# Side-chain choices in a minibinder against UPF0225 protein NIES30_14105

The target was the bacterial UPF0225 protein NIES30_14105, or possibly one domain of it. Its binding site combined helices, strands and loops, with several aromatic side chains.

Target sequence: MGIGATDGCPCGSGESFGGCCQPYLRGKVGAPTAEALMRSRYTAYHQGNIDYLIATHHPTQRYGGQRAAIGQSVAATTWLGLRVIATEAGQVADSKGIVEFIAYYADPRPGQVHERSRFVRQKQRWFYLDGDALPPVEPKRSDPCWCGSGQKYKACHGR

Starting 90-residue minibinder: MSRVEKAKENAEEFLKELKKEKFSKDVEKYLKEAIKLAEEMLKKNKIEDMVDIGLKILEAADEAHALGYSEKFYKVVRQIVIKILYVLLI

Predicted starting complex, target first:
């Protein structure tokens, strides 16, 4: 599914795609923070950009079969939205960062990935390292929807 | 919990669902293979090994589907295996 530079970024930042994840996905610049990298990797899943996912996965964590497995997941899944819960370090001057997030999907059943992910910066580039799985969290009905629509969850994706 | 541990938890739920569900006889061979592979996955501790097994389970479901066999088997297997793989990939 293609999106234009002026469309809202799939990562839910509230910015346009061109002003948020697109420059990173195009390889024009590297993501400057752990959060920016995490958001761009979510958007890469949304866009089916497997090359970006592998390139930003720390070299020591890459493995055989990864491309095929990501391909199966992207083909089977509609990514519905992303909610960044918290960050620990991971700023422009840091060499390590943690981002806790919930990514929502459907296949066609609704699902979520809740993870506390670790990132490292090496040679001026951030990489996703690994993470810990956390229990599922249902958004509250009155919370803003994670899709960035501006609607409450109960009136949007929680119908 | 680690991603390997969570993936194994999902694989255990997968096994319970496969043994509980009633599928048509035409997928019996593929069902037995999926169960065997899921049990093998529970014995692994490296993400790569578990991903390789997950892909083999998907291949079995795809093969049965291409032959026109049970749509229910295809949907159940693919949806749950993809759930396992997400934990290992993200």
């Amino acid at each position: 599914m293609g999106i234009g530079a002026t469309d809202g970024c799939p990562c839910g930042s509230g910015e346009s795609f061109g002003g948020c994840c697109q420059p990173y996905l195009r390889g024009k610049v590297g993501a400057p923070t752990a959060e920016a990298l995490m958001r761009s990797r979510y958007t890469a899943y949304h866009q089916g950009n497997i090359d970006y996912l592998i390139a930003t996965h720390h070299p020591t964590q890459r493995y055989g079969g990864q491309r095929a497995a990501i391909g199966q997941s992207v083909a089977a899944t509609t990514w519905l939205g992303l909610r960044v819960i918290a960050t620990e370090a991971g700023q422009v001057a840091d060499s390590k960062g943690i981002v806790e997030f919930i990514a929502y999907y459907a296949d066609p059943r609704p699902g979520q990935v809740h993870e506390r992910s670790r990132f490292v910066r090496q040679k001026q580039r951030w990489f996703y390292l690994d993470g810990d799985a956390l229990p599922p969290v249902e958004p509250k009905r009155s919370d803003p929807c994670w899709c960035g629509s501006g609607q409450k969850y109960k009136a949007c994706h929680g119908r | 919990m680690s991603r390997v541990e969570k993936a194994k938890e999902n694989a255990e739920e997968f096994l319970k669902e496969l043994k509980k569900e009633k599928f048509s006889k035409d997928v019996e061979k593929y069902l037995k293979e999926a169960i065997k592979l899921a049990e093998e996955m529970l014995k692994k501790n490296k993400i790569e090994d578990m991903v390789d097994i997950g892909l083999k389970i998907l291949e079995a479901a795809d093969e049965a589907h291409a032959l026109g066999y049970s749509e229910k088997f295809y949907k159940v297997v693919r949806q749950i295996v993809i759930k396992i793989l997400y934990v290992l990939l993200i």

Binder helix 3 lay along target Y63, A68, A69 and Q72. Helix 4 and the final residue reached target W79, F101 and Y105, while the binder's N terminus met target Y128, G131 and A133. All structures and binding outcomes were computed predictions, and none was measured. Each variant was compared with its parent, the best design up to that point.

## R to Y at position 78

Binder R78, in helix 4, hydrogen-bonded to target Q72. With tyrosine installed, the design was predicted to be a far inferior binder. It could not be placed reliably on the target, so losing the long, flexible hydrogen-bond donor was only a possible cause.

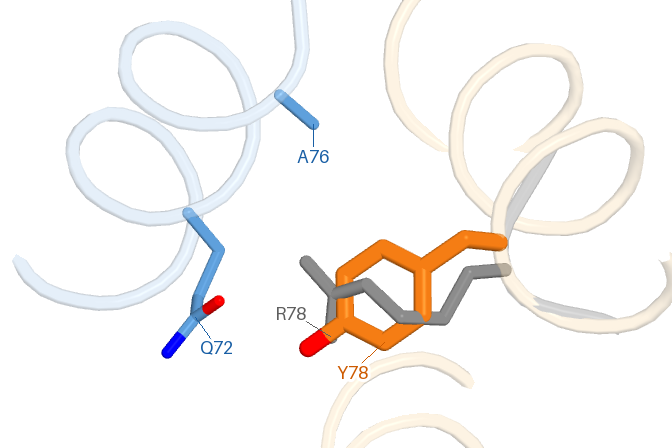
R to Y at position 78 near target Q72 and A76, with the old side chain gray, the new one orange and target residues blue. Each close-up shows one of several predicted models, with close polar atoms joined by dashes; a bond that most other predictions lack is treated as absent in the text.

## I to Y at position 47

Binder I47, in helix 3, rested against target Y63. The mutation was predicted to preserve affinity and was not kept. Tyrosine also touched Y63, suggesting that either side chain could supply this contact, although binder Y86 lost a hydrogen bond to the target S73 backbone.

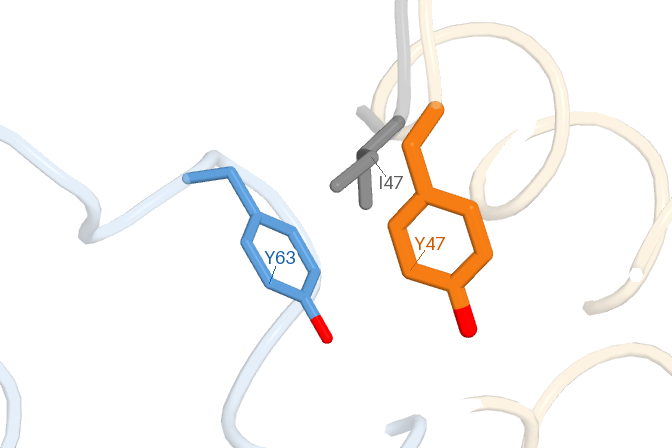
I to Y at position 47 beside target Y63.

## V to E at position 51

One turn along, binder V51 also touched target Y63. The glutamate variant was expected to bind far less avidly than the parent. No reliable complex emerged, but a carboxylate was probably a poor substitute for nonpolar contact with an aromatic ring.

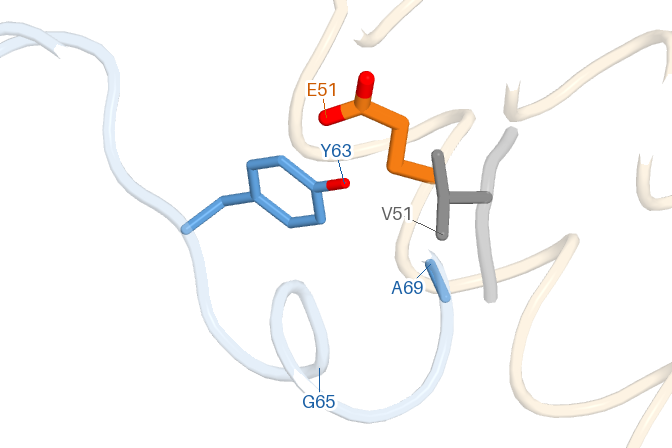
V to E at position 51 near target Y63, G65 and A69.

## R to K at position 3

Binder R3, in helix 1, hydrogen-bonded to target Y128 and touched G131. Lysine gave a far superior predicted binder, which became the parent. K3 kept both contacts and added packing and a salt bridge with target E115, so the shorter side chain may have placed its charge better. Contacts also shifted along binder helices 3 and 4, which could have contributed.

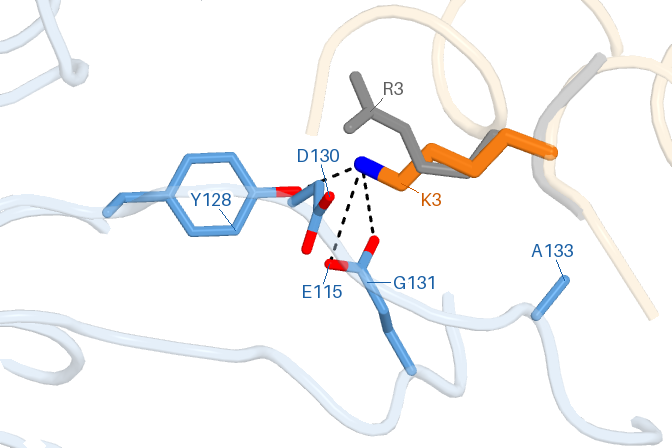
R to K at position 3 near target E115, Y128 and G131.

## I to K at position 90

The binder's last residue, I90, nestled among target Y45, W79, F101 and V113. Lysine was predicted to lower affinity sharply. It kept the V113 contact and formed a salt bridge with target E115, but left all three aromatic residues. The ion pair apparently could not repay that loss of hydrophobic packing.

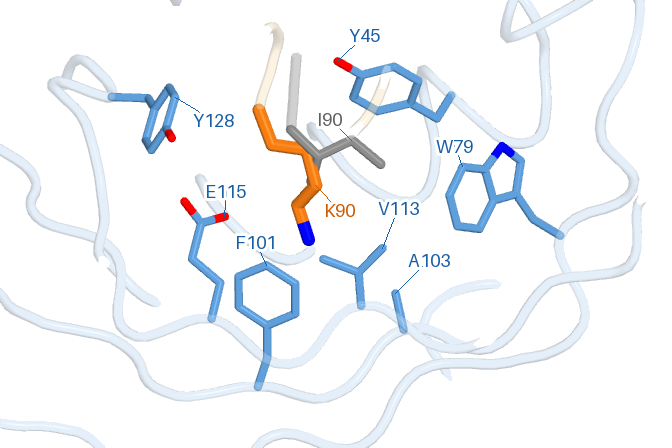
I to K at position 90 among target Y45, W79, F101, V113 and E115.

## Q to Y at position 79 and Y to R at position 86

In helix 4, binder Q79 touched target R109. Binder Y86 hydrogen-bonded to target T77 and the S73 backbone, and lay against V74, W79 and Y105. The double variant was expected to bind more avidly than the parent, and both mutations were carried forward.

Binder Y79 contacted target D107 as well as R109. Binder R86 hydrogen-bonded to target T77 and Y105, packed against W79, Y105 and V113, and formed a salt bridge with D107. Arginine plausibly suited an aromatic surface with an acidic edge, but neither mutation was tested alone.

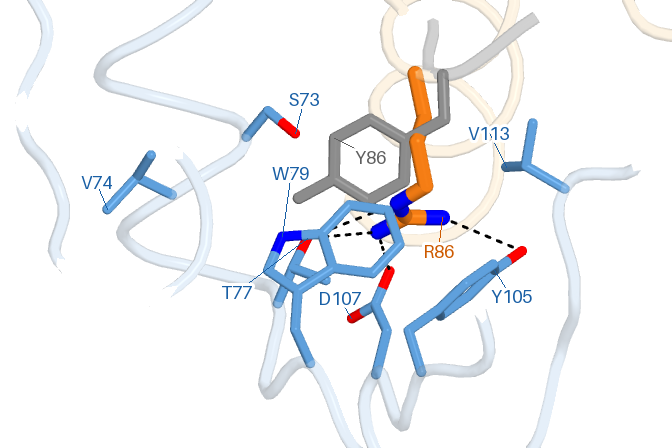
Y to R at position 86 near target T77, W79, Y105 and D107.

## I to K at position 82

Binder I82, in helix 4, sat against target Q72 and A76. With lysine there, the modelled binder was far inferior. K82 gained a salt bridge with target D107 and a hydrogen bond to the A75 backbone, but left A76. Binder R86 lost its hydrogen bond to target Y105 and its V113 contact, suggesting that lysine both sacrificed packing and disturbed a neighbor.

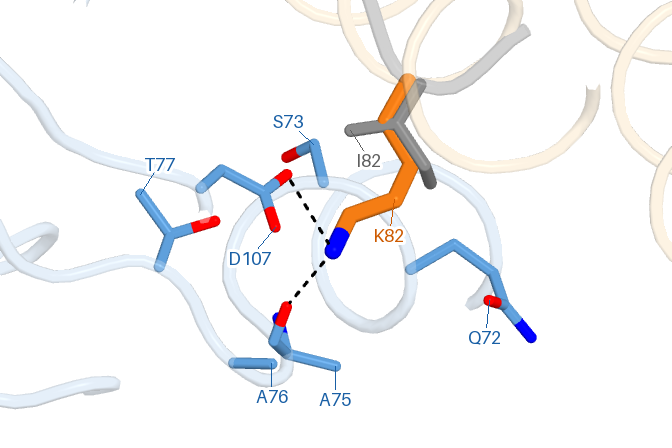
I to K at position 82 near target Q72, A75, A76 and D107.

## I to F at position 82

The parent still held I82 against target Q72 and A76. Phenylalanine was predicted to lower affinity. The ring touched both residues and S73, but binder L58 and R78 lost contacts with target Q72, and binder L55 left target A68. Its bulk may have eased the helices apart.

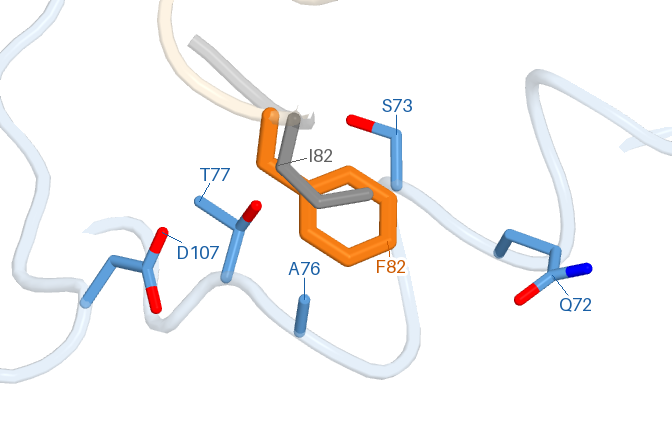
I to F at position 82 near target Q72, S73 and A76.

## L to W at position 55

Binder L55, in helix 3, covered target A68 and A69. The tryptophan variant was expected to bind far less avidly than the parent. W55 kept both contacts and added target Q72, so the contacts did not explain the decline. The indole may have been too large for this spot.

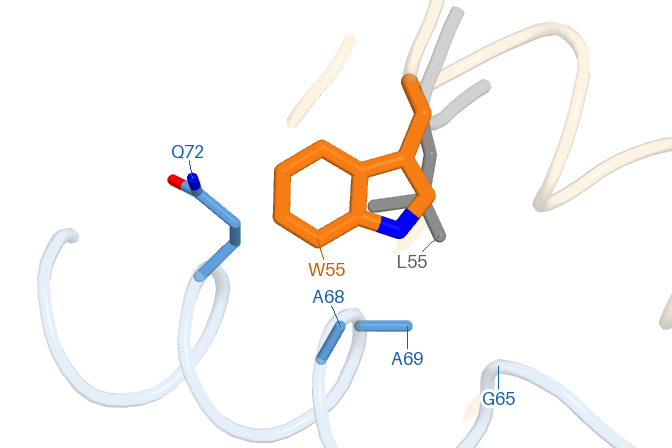
L to W at position 55 near target A68, A69 and Q72.

## E to K at position 21 and I to N at position 82

Binder E21 lay in a loop without lasting target contact, while I82 met target Q72 and A76. Together the mutations gave an inferior predicted binder. K21 remained unengaged, N82 touched only A76, and binder R78 lost its hydrogen bond to target Q72. Poorer packing by the polar asparagine was a plausible cause, though the charge reversal could also have mattered.

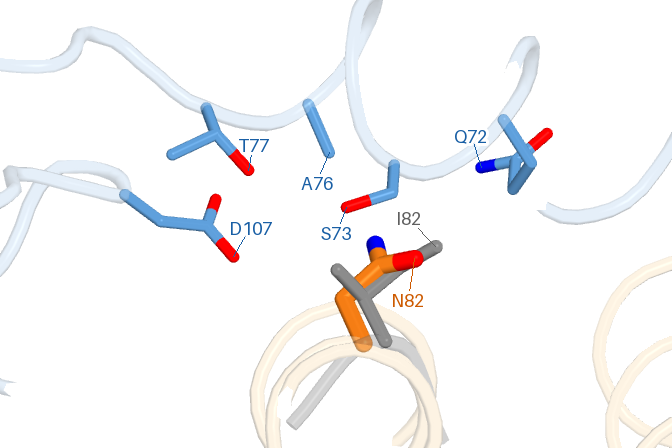
I to N at position 82 near target Q72 and A76.

## I to Y at position 80

Binder I80, in helix 4, made no persistent contact with the target. Tyrosine was predicted to enhance affinity and was carried forward. Y80 only grazed target R109. Elsewhere, binder I90 gained contact with target E115, and binder R86 lost packing against target D107 while keeping the salt bridge. These small shifts did not clearly explain the gain.

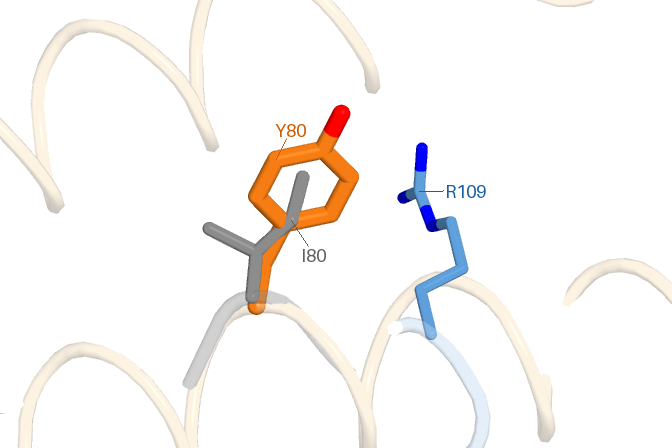
I to Y at position 80 near target R109.

## A to V at position 11

Binder A11, in helix 1, had no regular partner on the target. The valine variant was expected to bind about as avidly as the parent, which was retained. V11 also stayed out of the interface, probably explaining the tolerance.

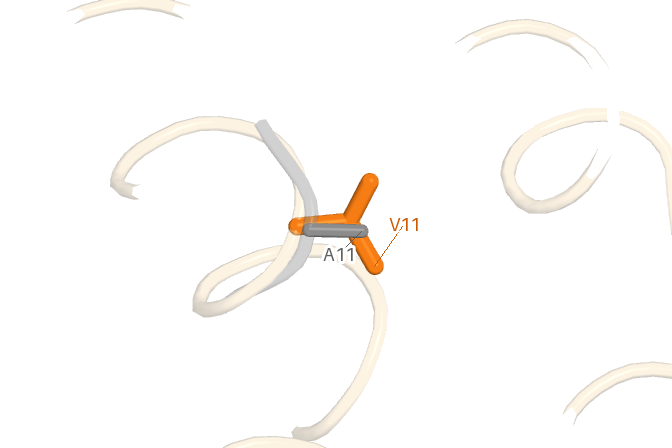
A to V at position 11, with no target residue close enough to draw.

## I to M at position 82 and R to V at position 86

Binder I82 now touched target Q72, S73 and A76, while R86 engaged target T77, W79, Y105, D107 and V113. With both mutations installed, the computed binder was far inferior. M82 lost the S73 contact, and V86 kept only packing against W79 and Y105. The missing hydrogen bonds and salt bridge probably mattered, but the two effects could not be separated.

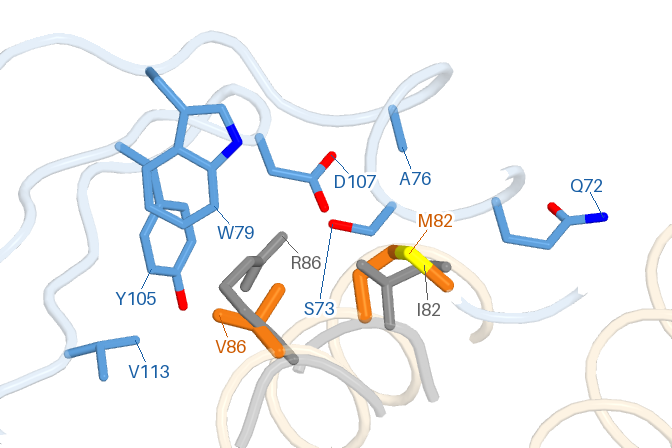
I to M at position 82 and R to V at position 86 near target Q72, A76, W79 and Y105.

## R to S at position 86

Binder R86 combined aromatic packing with polar bonds to target T77, Y105 and D107. Serine was predicted to lower affinity greatly. It merely brushed target S73 and V113, apparently too short to reach arginine's hydrogen-bonding partners or cover the rings.

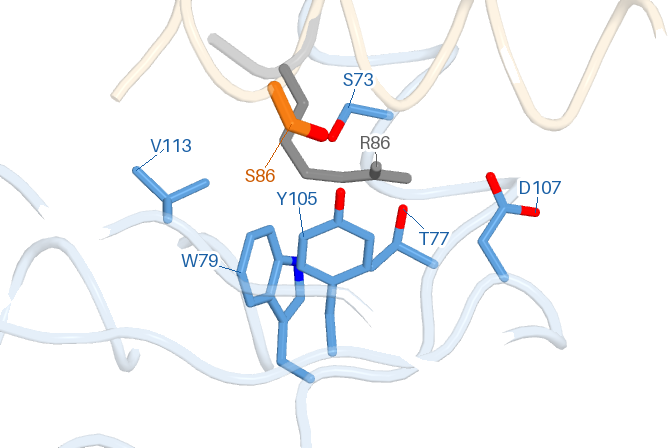
R to S at position 86 near target S73, T77, Y105, D107 and V113.

## I to Y at position 82

Binder I82 fitted against target Q72, S73 and A76. The tyrosine variant was expected to bind far less avidly than the parent. Y82 kept these contacts and hydrogen-bonded to Q72, but binder L55 left target G65 and A68, and binder L58 left target Q72. As with phenylalanine, a ring here seemed to cost helix 3 part of its grip.

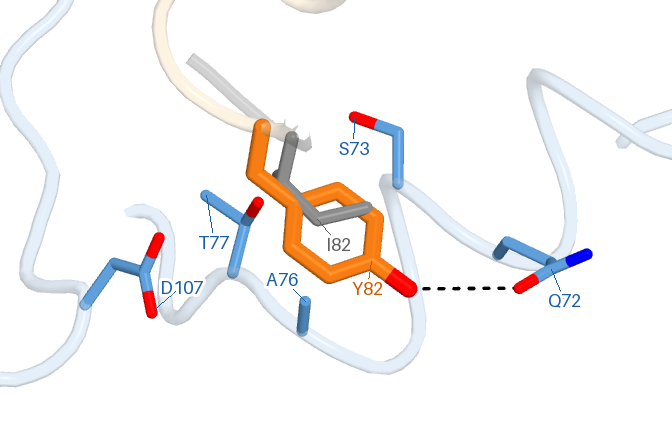
I to Y at position 82 near target Q72, S73 and A76.

## The final design and what the target wanted

The best design carried R to K at position 3, Q to Y at position 79, I to Y at position 80 and Y to R at position 86. It was predicted to bind far better than the start, with a confidently modelled interface.

Final sequence: MSKVEKAKENAEEFLKELKKEKFSKDVEKYLKEAIKLAEEMLKKNKIEDMVDIGLKILEAADEAHALGYSEKFYKVVRYYVIKILRVLLI

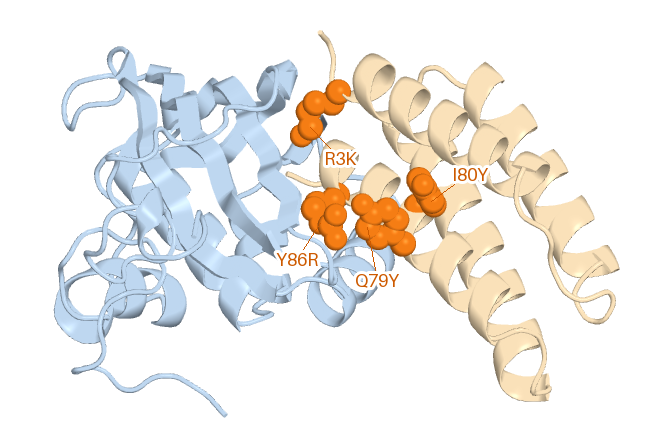
The final complex, with the target pale blue, the binder pale orange and side chains that differ from the start as orange spheres.

The predictions favored positive charge at two binder positions: lysine at 3, facing target E115, and arginine at 86, crossing target W79 and Y105 to reach D107. They also favored tyrosine at 80, for unclear reasons, and tyrosine at 79, which was introduced only together with R86.

Elsewhere they favored moderately sized aliphatic side chains: V51 against target Y63, L55 against target A68 and A69, I82 against target Q72, S73 and A76, and I90 among target Y45, W79 and F101. Binder R78 was worth keeping opposite target Q72, while positions 11 and 47 tolerated the mutations tried.

The predictions argued against charge at binder positions 51, 82 and 90, aromatic rings at 55, 78 and 82, and a short side chain at 86. An added salt bridge or hydrogen bond did not rescue the variants at 82 and 90 that gave up existing packing.